# Editing a minibinder against a Streptomyces oxidoreductase

The target is a deazaflavin-dependent oxidoreductase of the nitroreductase family, from Streptomyces. Its binding site spans helices, strands and loops, combining hydrophobic patches with many basic side chains.

Target sequence: MTSPHPAPQRPPLPLGVKRFVARLPVHLYRIGLGPLFGRRLLLLIHTGRTSGLTRKTVVEVVECDRTGGSWTVASGFGPRAQWYRNLLHTPQATIQVGRRYYPVTAQPVTPEEGGRLMARYAPRHPLAARLLCRFMGYEVDGSEAGYRRVGESIPFLRLEAAPGSF

The 63-residue binder meets this site with two helices and the loop between them.

Starting binder: QSRRIEIAIELFFVVFHFLEAYDDFQRYEDDDDGGGGDTPERAEILYEIANKLLSLFFEVLSQ

Here is the predicted structure of the unmutated complex.
């Protein structure tokens, strides 16, 4: 399948290089640079649902509640993401936010709550919301109701720390 | 201008989303928890989008 566009194509990078680049944020957390990401990202330390192996994934914090010790994350590209499936199977996990580690339990978010989350997220991050929704195939008109409808379809998880641990 | 910096920061985090999805879809061989849910062609599209957005990020910063 050839493109009609005249632009020259670059040779693709080797797969190992692309995978290394994609894992850079995990490496940054490992060497102690997690504080660079503040509260916008977290390192999720989760358990493989079949292997039992410890896995590490960096994800965006859609919303956090300091007073309640909770962080909400999204599987924006769908429910088949490995980290999302792992947390559904084994909800006990550890997160690193900045310098601190928190043991958490993951809980699914209802579609109604997901809609409210997305409606709050989009005004705070309007460029990100439009780009991410467009790639996920959702029509966005910029309205609160439109983003609420999108959020009802997104798999969110709420990660909750025990009260004494935060 | 602070608006330009805000746009660049948001682009950076959007790029991260696409790279993270690429990594998750490509980890099939490194994870005993079942196969990836997607094709290598789709994973490559995510990486290409990430590259285009990263280029835009640098353009915004250079203005």
């Amino acid at each position: 399948m050839t493109s009609p566009h005249p632009a020259p194509q670059r040779p693709p990078l080797p797969l190992g290089v692309k995978r290394f680049v994609a894992r850079l944020p995990v490496h940054l957390y490992r060497i102690g640079l997690g504080p660079l990401f503040g509260r916008r990202l977290l390192l999720l330390i989760h358990t493989g649902r079949t292997s039992g192996l410890t896995r590490k994934t960096v994800v965006e914090v859609v919303e956090c509640d300091r007073t309640g010790g909770s962080w909400t994350v999204a599987s924006g590209f769908g429910p088949r993401a490995q980290w999302y499936r792992n947390l559904l199977h084994t909800p006990q996990a550890t997160i690193q936010v900045g310098r601190r580690y928190y043991p958490v339990t993951a809980q699914p978010v209802t579609p109604e709550e997901g809609g409210r989350l997305m409606a709050r997220y989009a005004p705070r991050h309007p460029l990100a919301a439009r780009l991410l929704c467009r790639f996920m195939g959702y029509e966005v008109d910029g309205s609160e109701a439109g983003y609420r409808r999108v959020g009802e379809s997104i798999p969110f998880l709420r990660l909750e720390a025990a009260p004494g641990s935060f | 201008q602070s608006r330009r910096i805000e746009i660049a920061i948001e682009l950076f985090f959007v790029v991260f989303h696409f790279l993270e999805a690429y990594d998750d879809f490509q980890r099939y061989e490194d994870d005993d928890d079942g196969g990836g849910g997607d094709t290598p062609e789709r994973a490559e599209i995510l990486y290409e989008i990430a590259n285009k957005l990263l280029s835009l990020f640098f353009e915004v910063l250079s203005q």

All structures and binding outcomes here are computational predictions, and none has been measured. Each round is compared with the parent sequence, the best design so far, and its edits carry forward only if they improve on it.

## Round 1: E10→N/D23→W

Carrying E10→N/D23→W, the binder is predicted to bind far worse than the parent sequence. In the first helix, binder E10 forms a salt bridge with target R40 and a hydrogen bond with target H125, while binder D23 pairs with target R23. Removing both charges plausibly loosens the helix, although the variant cannot be placed reliably.

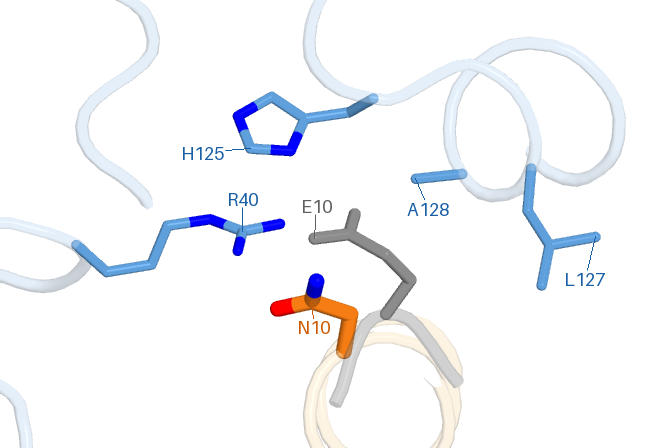
E10→N laid onto the parent pose, with the old side chain gray, the new one orange, and target R40, H125 and L127 blue. In every panel, a dashed line is a polar contact in that particular model; the text counts only contacts that most of the models share.

## Round 2: I9→Q/F25→Y/G34→Y

Under I9→Q/F25→Y/G34→Y, predicted binding is essentially unaffected. Binder I9 has no stable contact, F25 only grazes target F77, and loop residue G34 brushes target R49 and Q82. None of the replacements engages the target, so little is gained or lost.

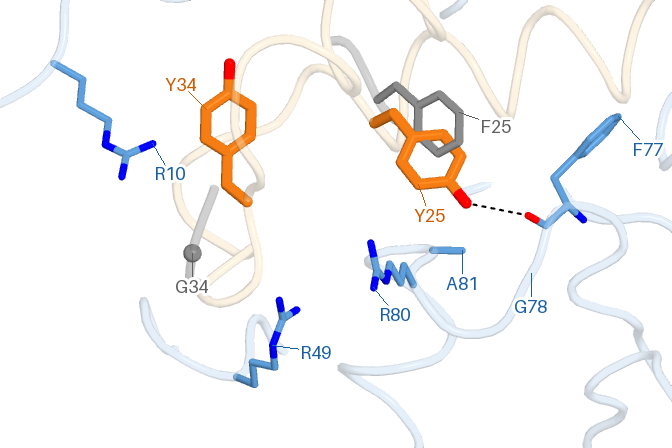
F25→Y and G34→Y with target R49, F77 and R80.

## Round 3: Y22→R/D24→M/R27→E

With Y22→R/D24→M/R27→E, modelled binding drops sharply. Binder Y22 originally rests against target K18 and R19, where arginine could be repelled. Methionine cannot reproduce the hydrogen bond from binder D24 to the backbone of target Q82. Glutamate might suit nearby target R23 better than binder R27 does, but no dependable pose emerges to check this.

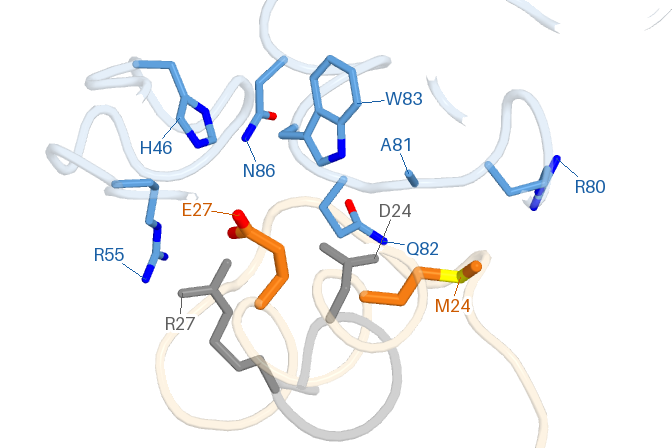
D24→M and R27→E with target R55, A81, Q82 and W83.

## Round 4: F16→M/I45→R

Predicted binding after F16→M/I45→R is better than that of the parent sequence, and both edits carry forward. Binder F16 contacts target P25, L41 and V58, whereas methionine keeps only P25. Binder F12 now reaches target F37, and binder Y28 hydrogen-bonds to target K56 and T57. Flexible methionine may let the helix settle, though I45→R could contribute despite lacking a stable contact.

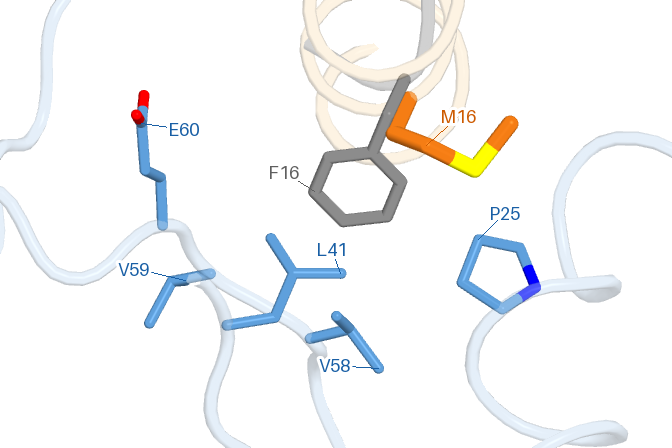
F16→M with target P25, L41 and V58.

## Round 5: Y28→D/D33→G/Y47→E

Y28→D/D33→G/Y47→E is expected to lower affinity. Binder position 28 loses both hydrogen bonds and its packing against target H46, R55 and Q82. Glycine at 33 gives up salt bridges with target R49 and R85. A new bridge from binder E47 to target K18 apparently fails to compensate.

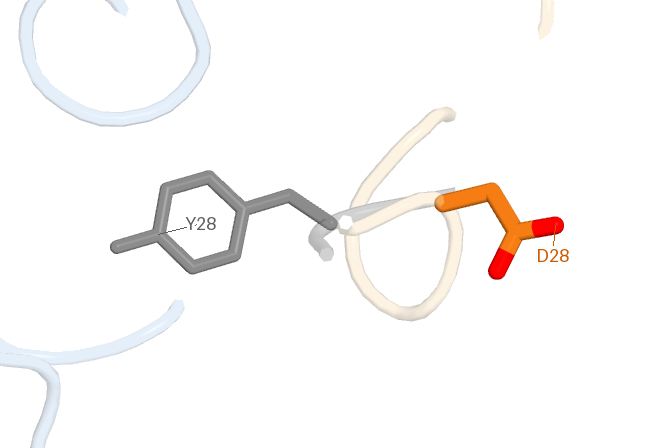
Y28→D, with the parent binder laid onto the new pose and no target residue close enough to draw.

## Round 6: Y28→D/R42→L/Y47→E

Carrying Y28→D/R42→L/Y47→E, the binder is predicted to bind worse than the parent sequence. Position 28 again disengages, and leucine loses the hydrogen bond from binder R42 to the backbone of target F77. Binder D33 is retained this time, so suspicion falls on the two repeated tyrosine replacements.

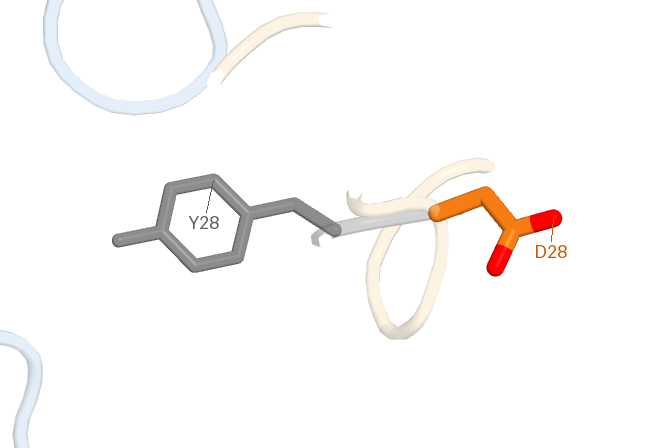
Y28→D, with the parent binder overlaid on the new pose and no target residue within drawing range.

## Round 7: R27→F/Y28→N/G37→E

Under R27→F/Y28→N/G37→E, computed binding is about the same. Binder F27 lies against target R19 and removes a positive charge beside target R23, while N28 forfeits the tyrosine's hydrogen bonds. Binder position 37 trades a backbone hydrogen bond with target R80 for packing. These effects may cancel.

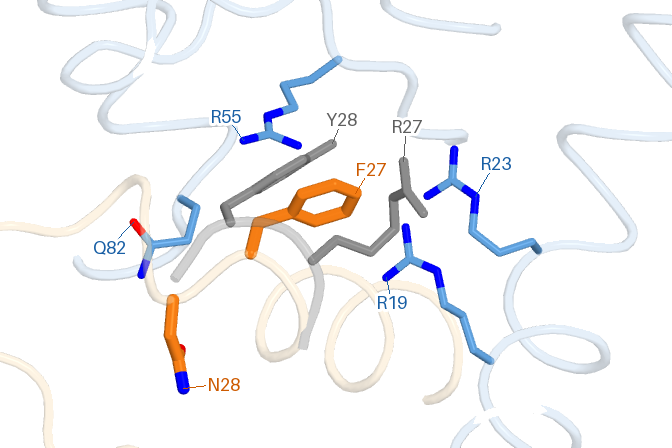
Y28→N and R27→F with target R19, R23, R55 and Q82, the parent binder laid onto the new pose.

## Round 8: L11→A/L19→I/D33→V

With L11→A/L19→I/D33→V, modelled binding falls steeply, and no reliable pose is found. Alanine shortens the side chain covering target L127, isoleucine reshapes the one against target V21 and A22, and valine cannot form salt bridges with target R49 and R85. Any of these could contribute.

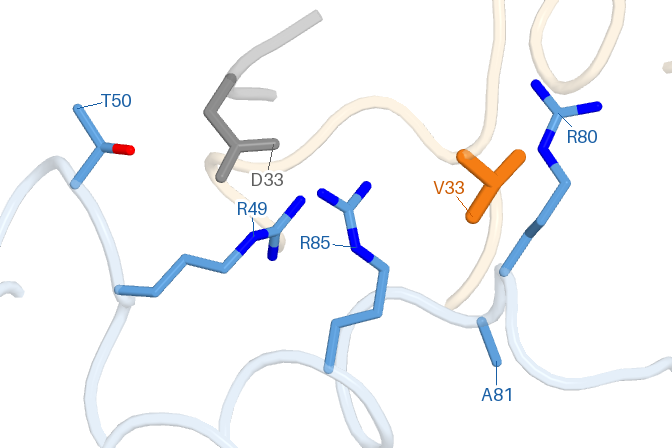
D33→V laid onto the parent pose, with target R49, T50 and R85.

## Round 9: H17→L/R27→F/Y28→N

Predicted binding after H17→L/R27→F/Y28→N is better than that of the parent sequence, and all three edits are kept. Binder L17 loses histidine's hydrogen bond to target E60 but gains hydrophobic contact with target L41. In the second helix, binder R42, R45 and L46 close onto target F135. Binder F27 meets target L15 and R19, and binder N28 meets target Q82. Comparison with round 7 suggests that leucine helps, although that variant also carries G37→E.

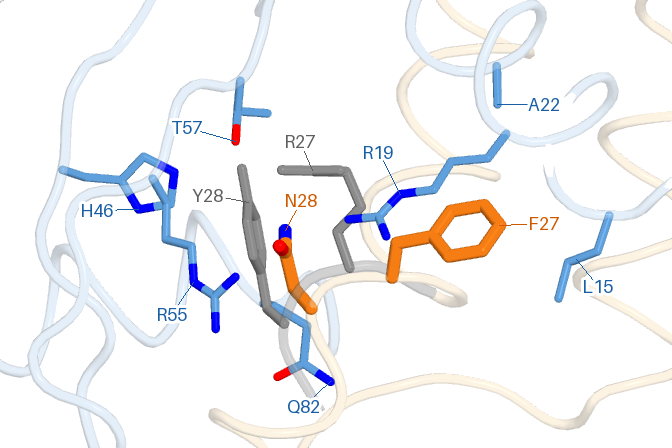
Y28→N and R27→F with target L15, R19 and Q82.

## Round 10: D38→E/Y47→E

D38→E/Y47→E is expected to reduce affinity. Binder Y47 lies against target K18 and V21, and glutamate replaces that packing with a salt bridge to K18, while binder E44 loses its own bridge to that lysine. Binder E38 hardly reaches the target, making the lost ring the likelier cause.

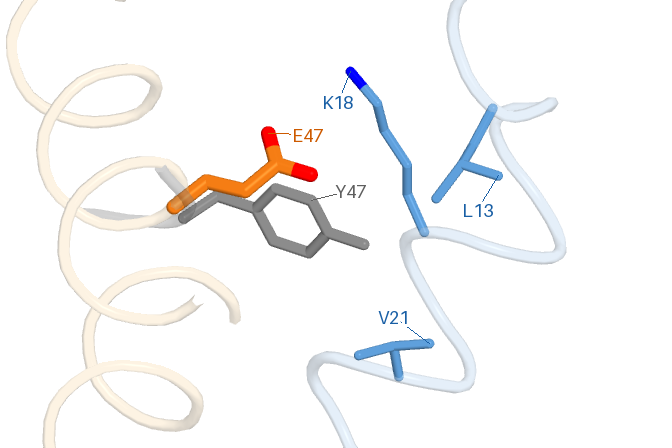
Y47→E with target L13, K18 and V21.

## Round 11: V14→L/D38→E/N51→E

Carrying V14→L/D38→E/N51→E, the binder is predicted to bind like the parent sequence. Leucine extends the contact at position 14 from target A128 to L127 and L131, without evident benefit, and binder position 51 stays unengaged. Tolerance of D38→E here further implicates Y47→E in round 10.

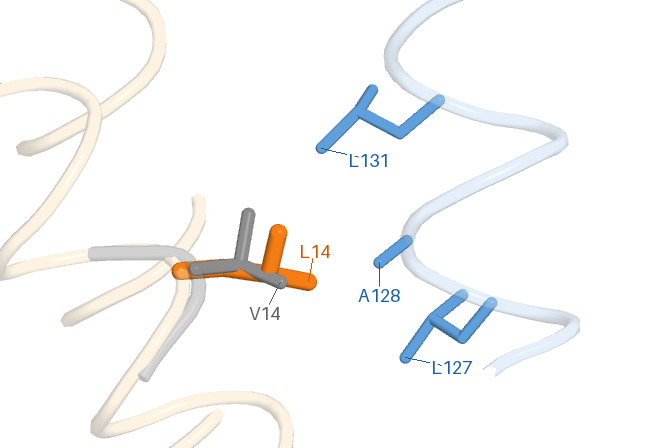
V14→L with target L127, A128 and L131.

## Round 12: V14→L/I49→Q

Under V14→L/I49→Q, modelled binding is largely unchanged. Binder L14 now touches only target A128, as valine does. Binder Q49 preserves isoleucine's contact with target F135, suggesting that this second-helix position accepts a polar side chain.

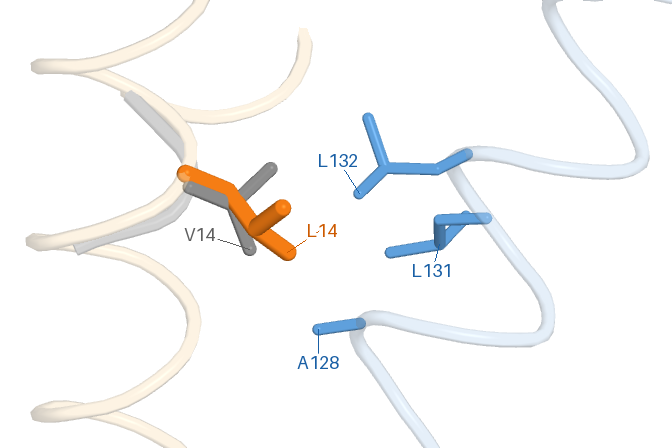
V14→L with target A128, L131 and L132.

## Round 13: L11→S/D32→S

With L11→S/D32→S, computed binding drops. Small, polar serine at binder position 11 scarcely reaches target L127, whereas loop position 32 is marginal before and after. Lost hydrophobic packing is the likelier explanation and agrees with round 8, though binder G37 also loses its hydrogen bond to target R80.

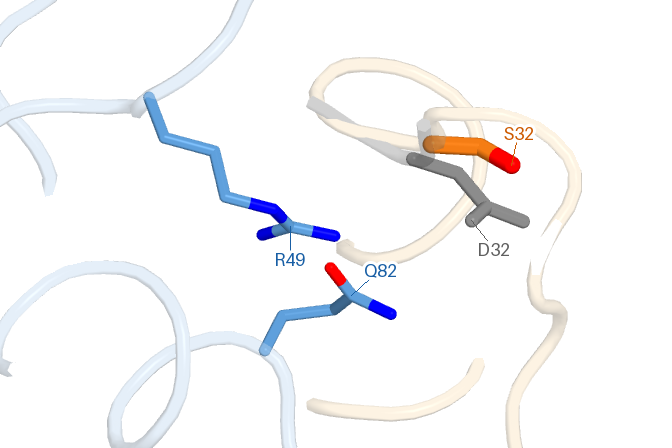
D32→S with target R49 and Q82.

## Round 14: E44→D/L53→V

Predicted binding after E44→D/L53→V is worse than that of the parent sequence. Both edits shorten second-helix side chains. Binder D44 still pairs with target K18, but V53 nearly loses leucine's contact with target L131, so reach at position 53 may matter more.

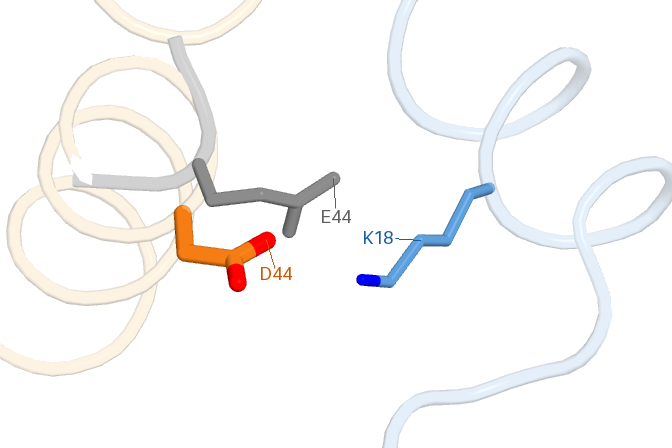
E44→D with target K18.

## Round 15: V14→L/E20→A/E29→R

V14→L/E20→A/E29→R is expected to raise affinity, and the edits carry forward. Binder L14 spans target L127, A128 and L131. Binder A20 keeps target V58 but releases target T57, which binder D24 now contacts, while R29 only skims target Q82. Since earlier V14→L variants show no gain, removing one or both glutamates may be important, perhaps because alanine fits more easily against the target strand.

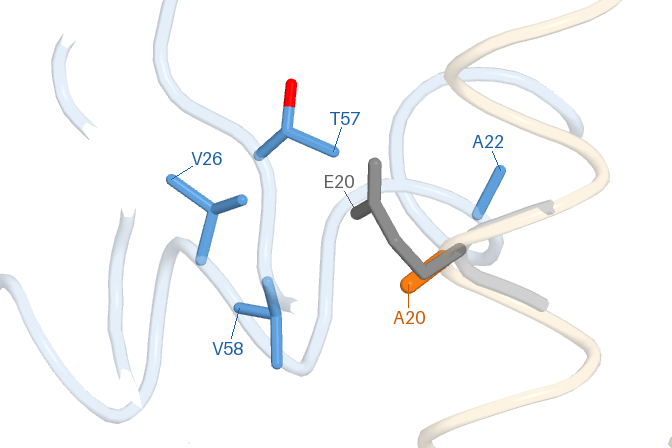
E20→A with target A22, V26, T57 and V58.

## Round 16: L46→I/N51→E

Carrying L46→I/N51→E, the binder is predicted to match the parent sequence. Binder I46 retains leucine's contacts with target F77 and F135, consistent with their similar size and hydrophobicity. Binder position 51 again makes no lasting contact.

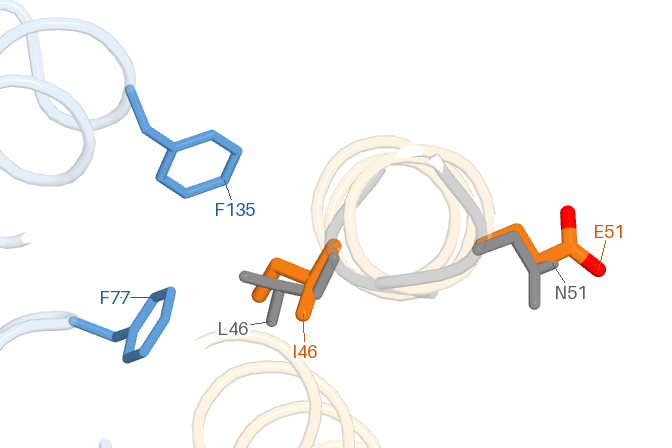
L46→I and N51→E with target F77 and F135.

## Round 17: D38→E/T39→E/I49→Q

Under D38→E/T39→E/I49→Q, predicted binding stays about level. Binder E38 is unengaged, and Q49 maintains contact with target F135. In the loop, binder E39 gains a salt bridge to target R80 as binder D33 loses one to target R49, possibly an even exchange.

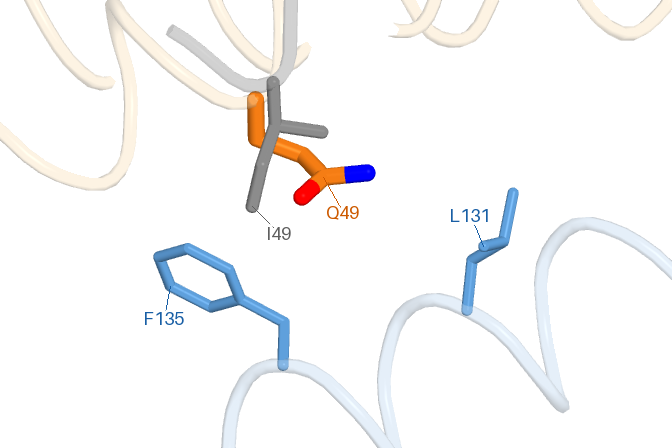
I49→Q with target L131 and F135.

## Round 18: G36→D/L46→I

With G36→D/L46→I, modelled binding holds steady. Binder D36 pairs with target R80, but binder G37 loses its backbone hydrogen bond there, and I46 preserves the existing packing. Binder D30 and D32 also gain salt bridges, so the contacts do not fully explain the flat outcome.

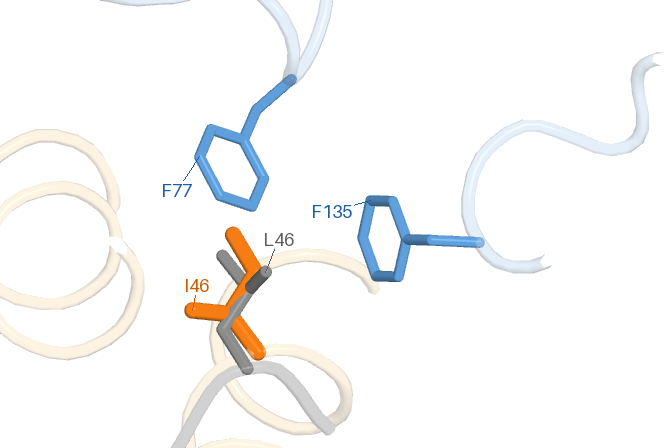
L46→I with target F77 and F135.

## Round 19: F25→D/F27→W/I49→M

Predicted binding after F25→D/F27→W/I49→M is on par with that of the parent sequence. Aspartate at binder position 25 abandons target F77, R80 and A81. The larger W27 adds contacts with target R23 and R55, and the longer M49 reaches target L131, which may offset that loss.

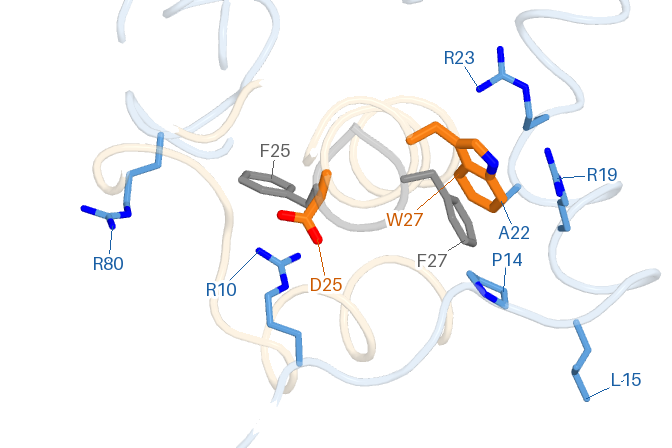
F27→W and F25→D with target R19, R23 and R80.

## The resulting design

The best design comes from round 15 and is predicted to bind far better than the starting binder, with a confidently modelled interface. It carries V14→L/F16→M/H17→L/E20→A/R27→F/Y28→N/E29→R/I45→R.

Final binder: QSRRIEIAIELFFLVMLFLAAYDDFQFNRDDDDGGGGDTPERAERLYEIANKLLSLFFEVLSQ

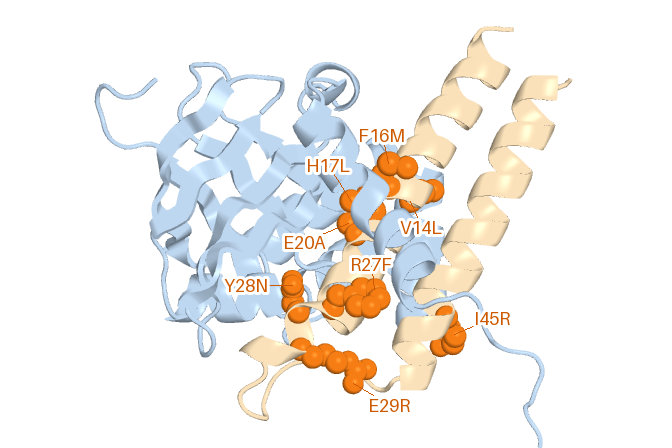
The final complex, with the target pale blue, the binder pale orange, and side chains that differ from the start as orange spheres.

## What the target wants from a binder

The predictions favor a hydrophobic face on the first helix. Binder L11 and L14 cover the patch around target L127, while binder F12, F13, M16, L17 and L19 meet the surface around target P25, F37 and L41. Binder F18, joined by L46 and L53 from the second helix, covers the region of target F77, L131 and F135. Flexible methionine at 16, leucine at 17 and small alanine at 20 each accompany a predicted gain, although none is tested alone.

Around this core, the favored designs keep acids at binder positions 10, 23, 31, 33 and 44 facing basic target residues, D24 bonded to the target backbone, and tyrosines at 22 and 47 against target K18. Binder positions 49 and 51 appear permissive, and extra loop acids bring no clear benefit.

The predictions disfavor variants that shrink binder L11 or L53, place acids at 28 or 47, or replace E10 and D23 together, or Y22, D24 and R27 together. These cautions all rest on combined edits, but they suggest preserving existing packing before adding salt bridges.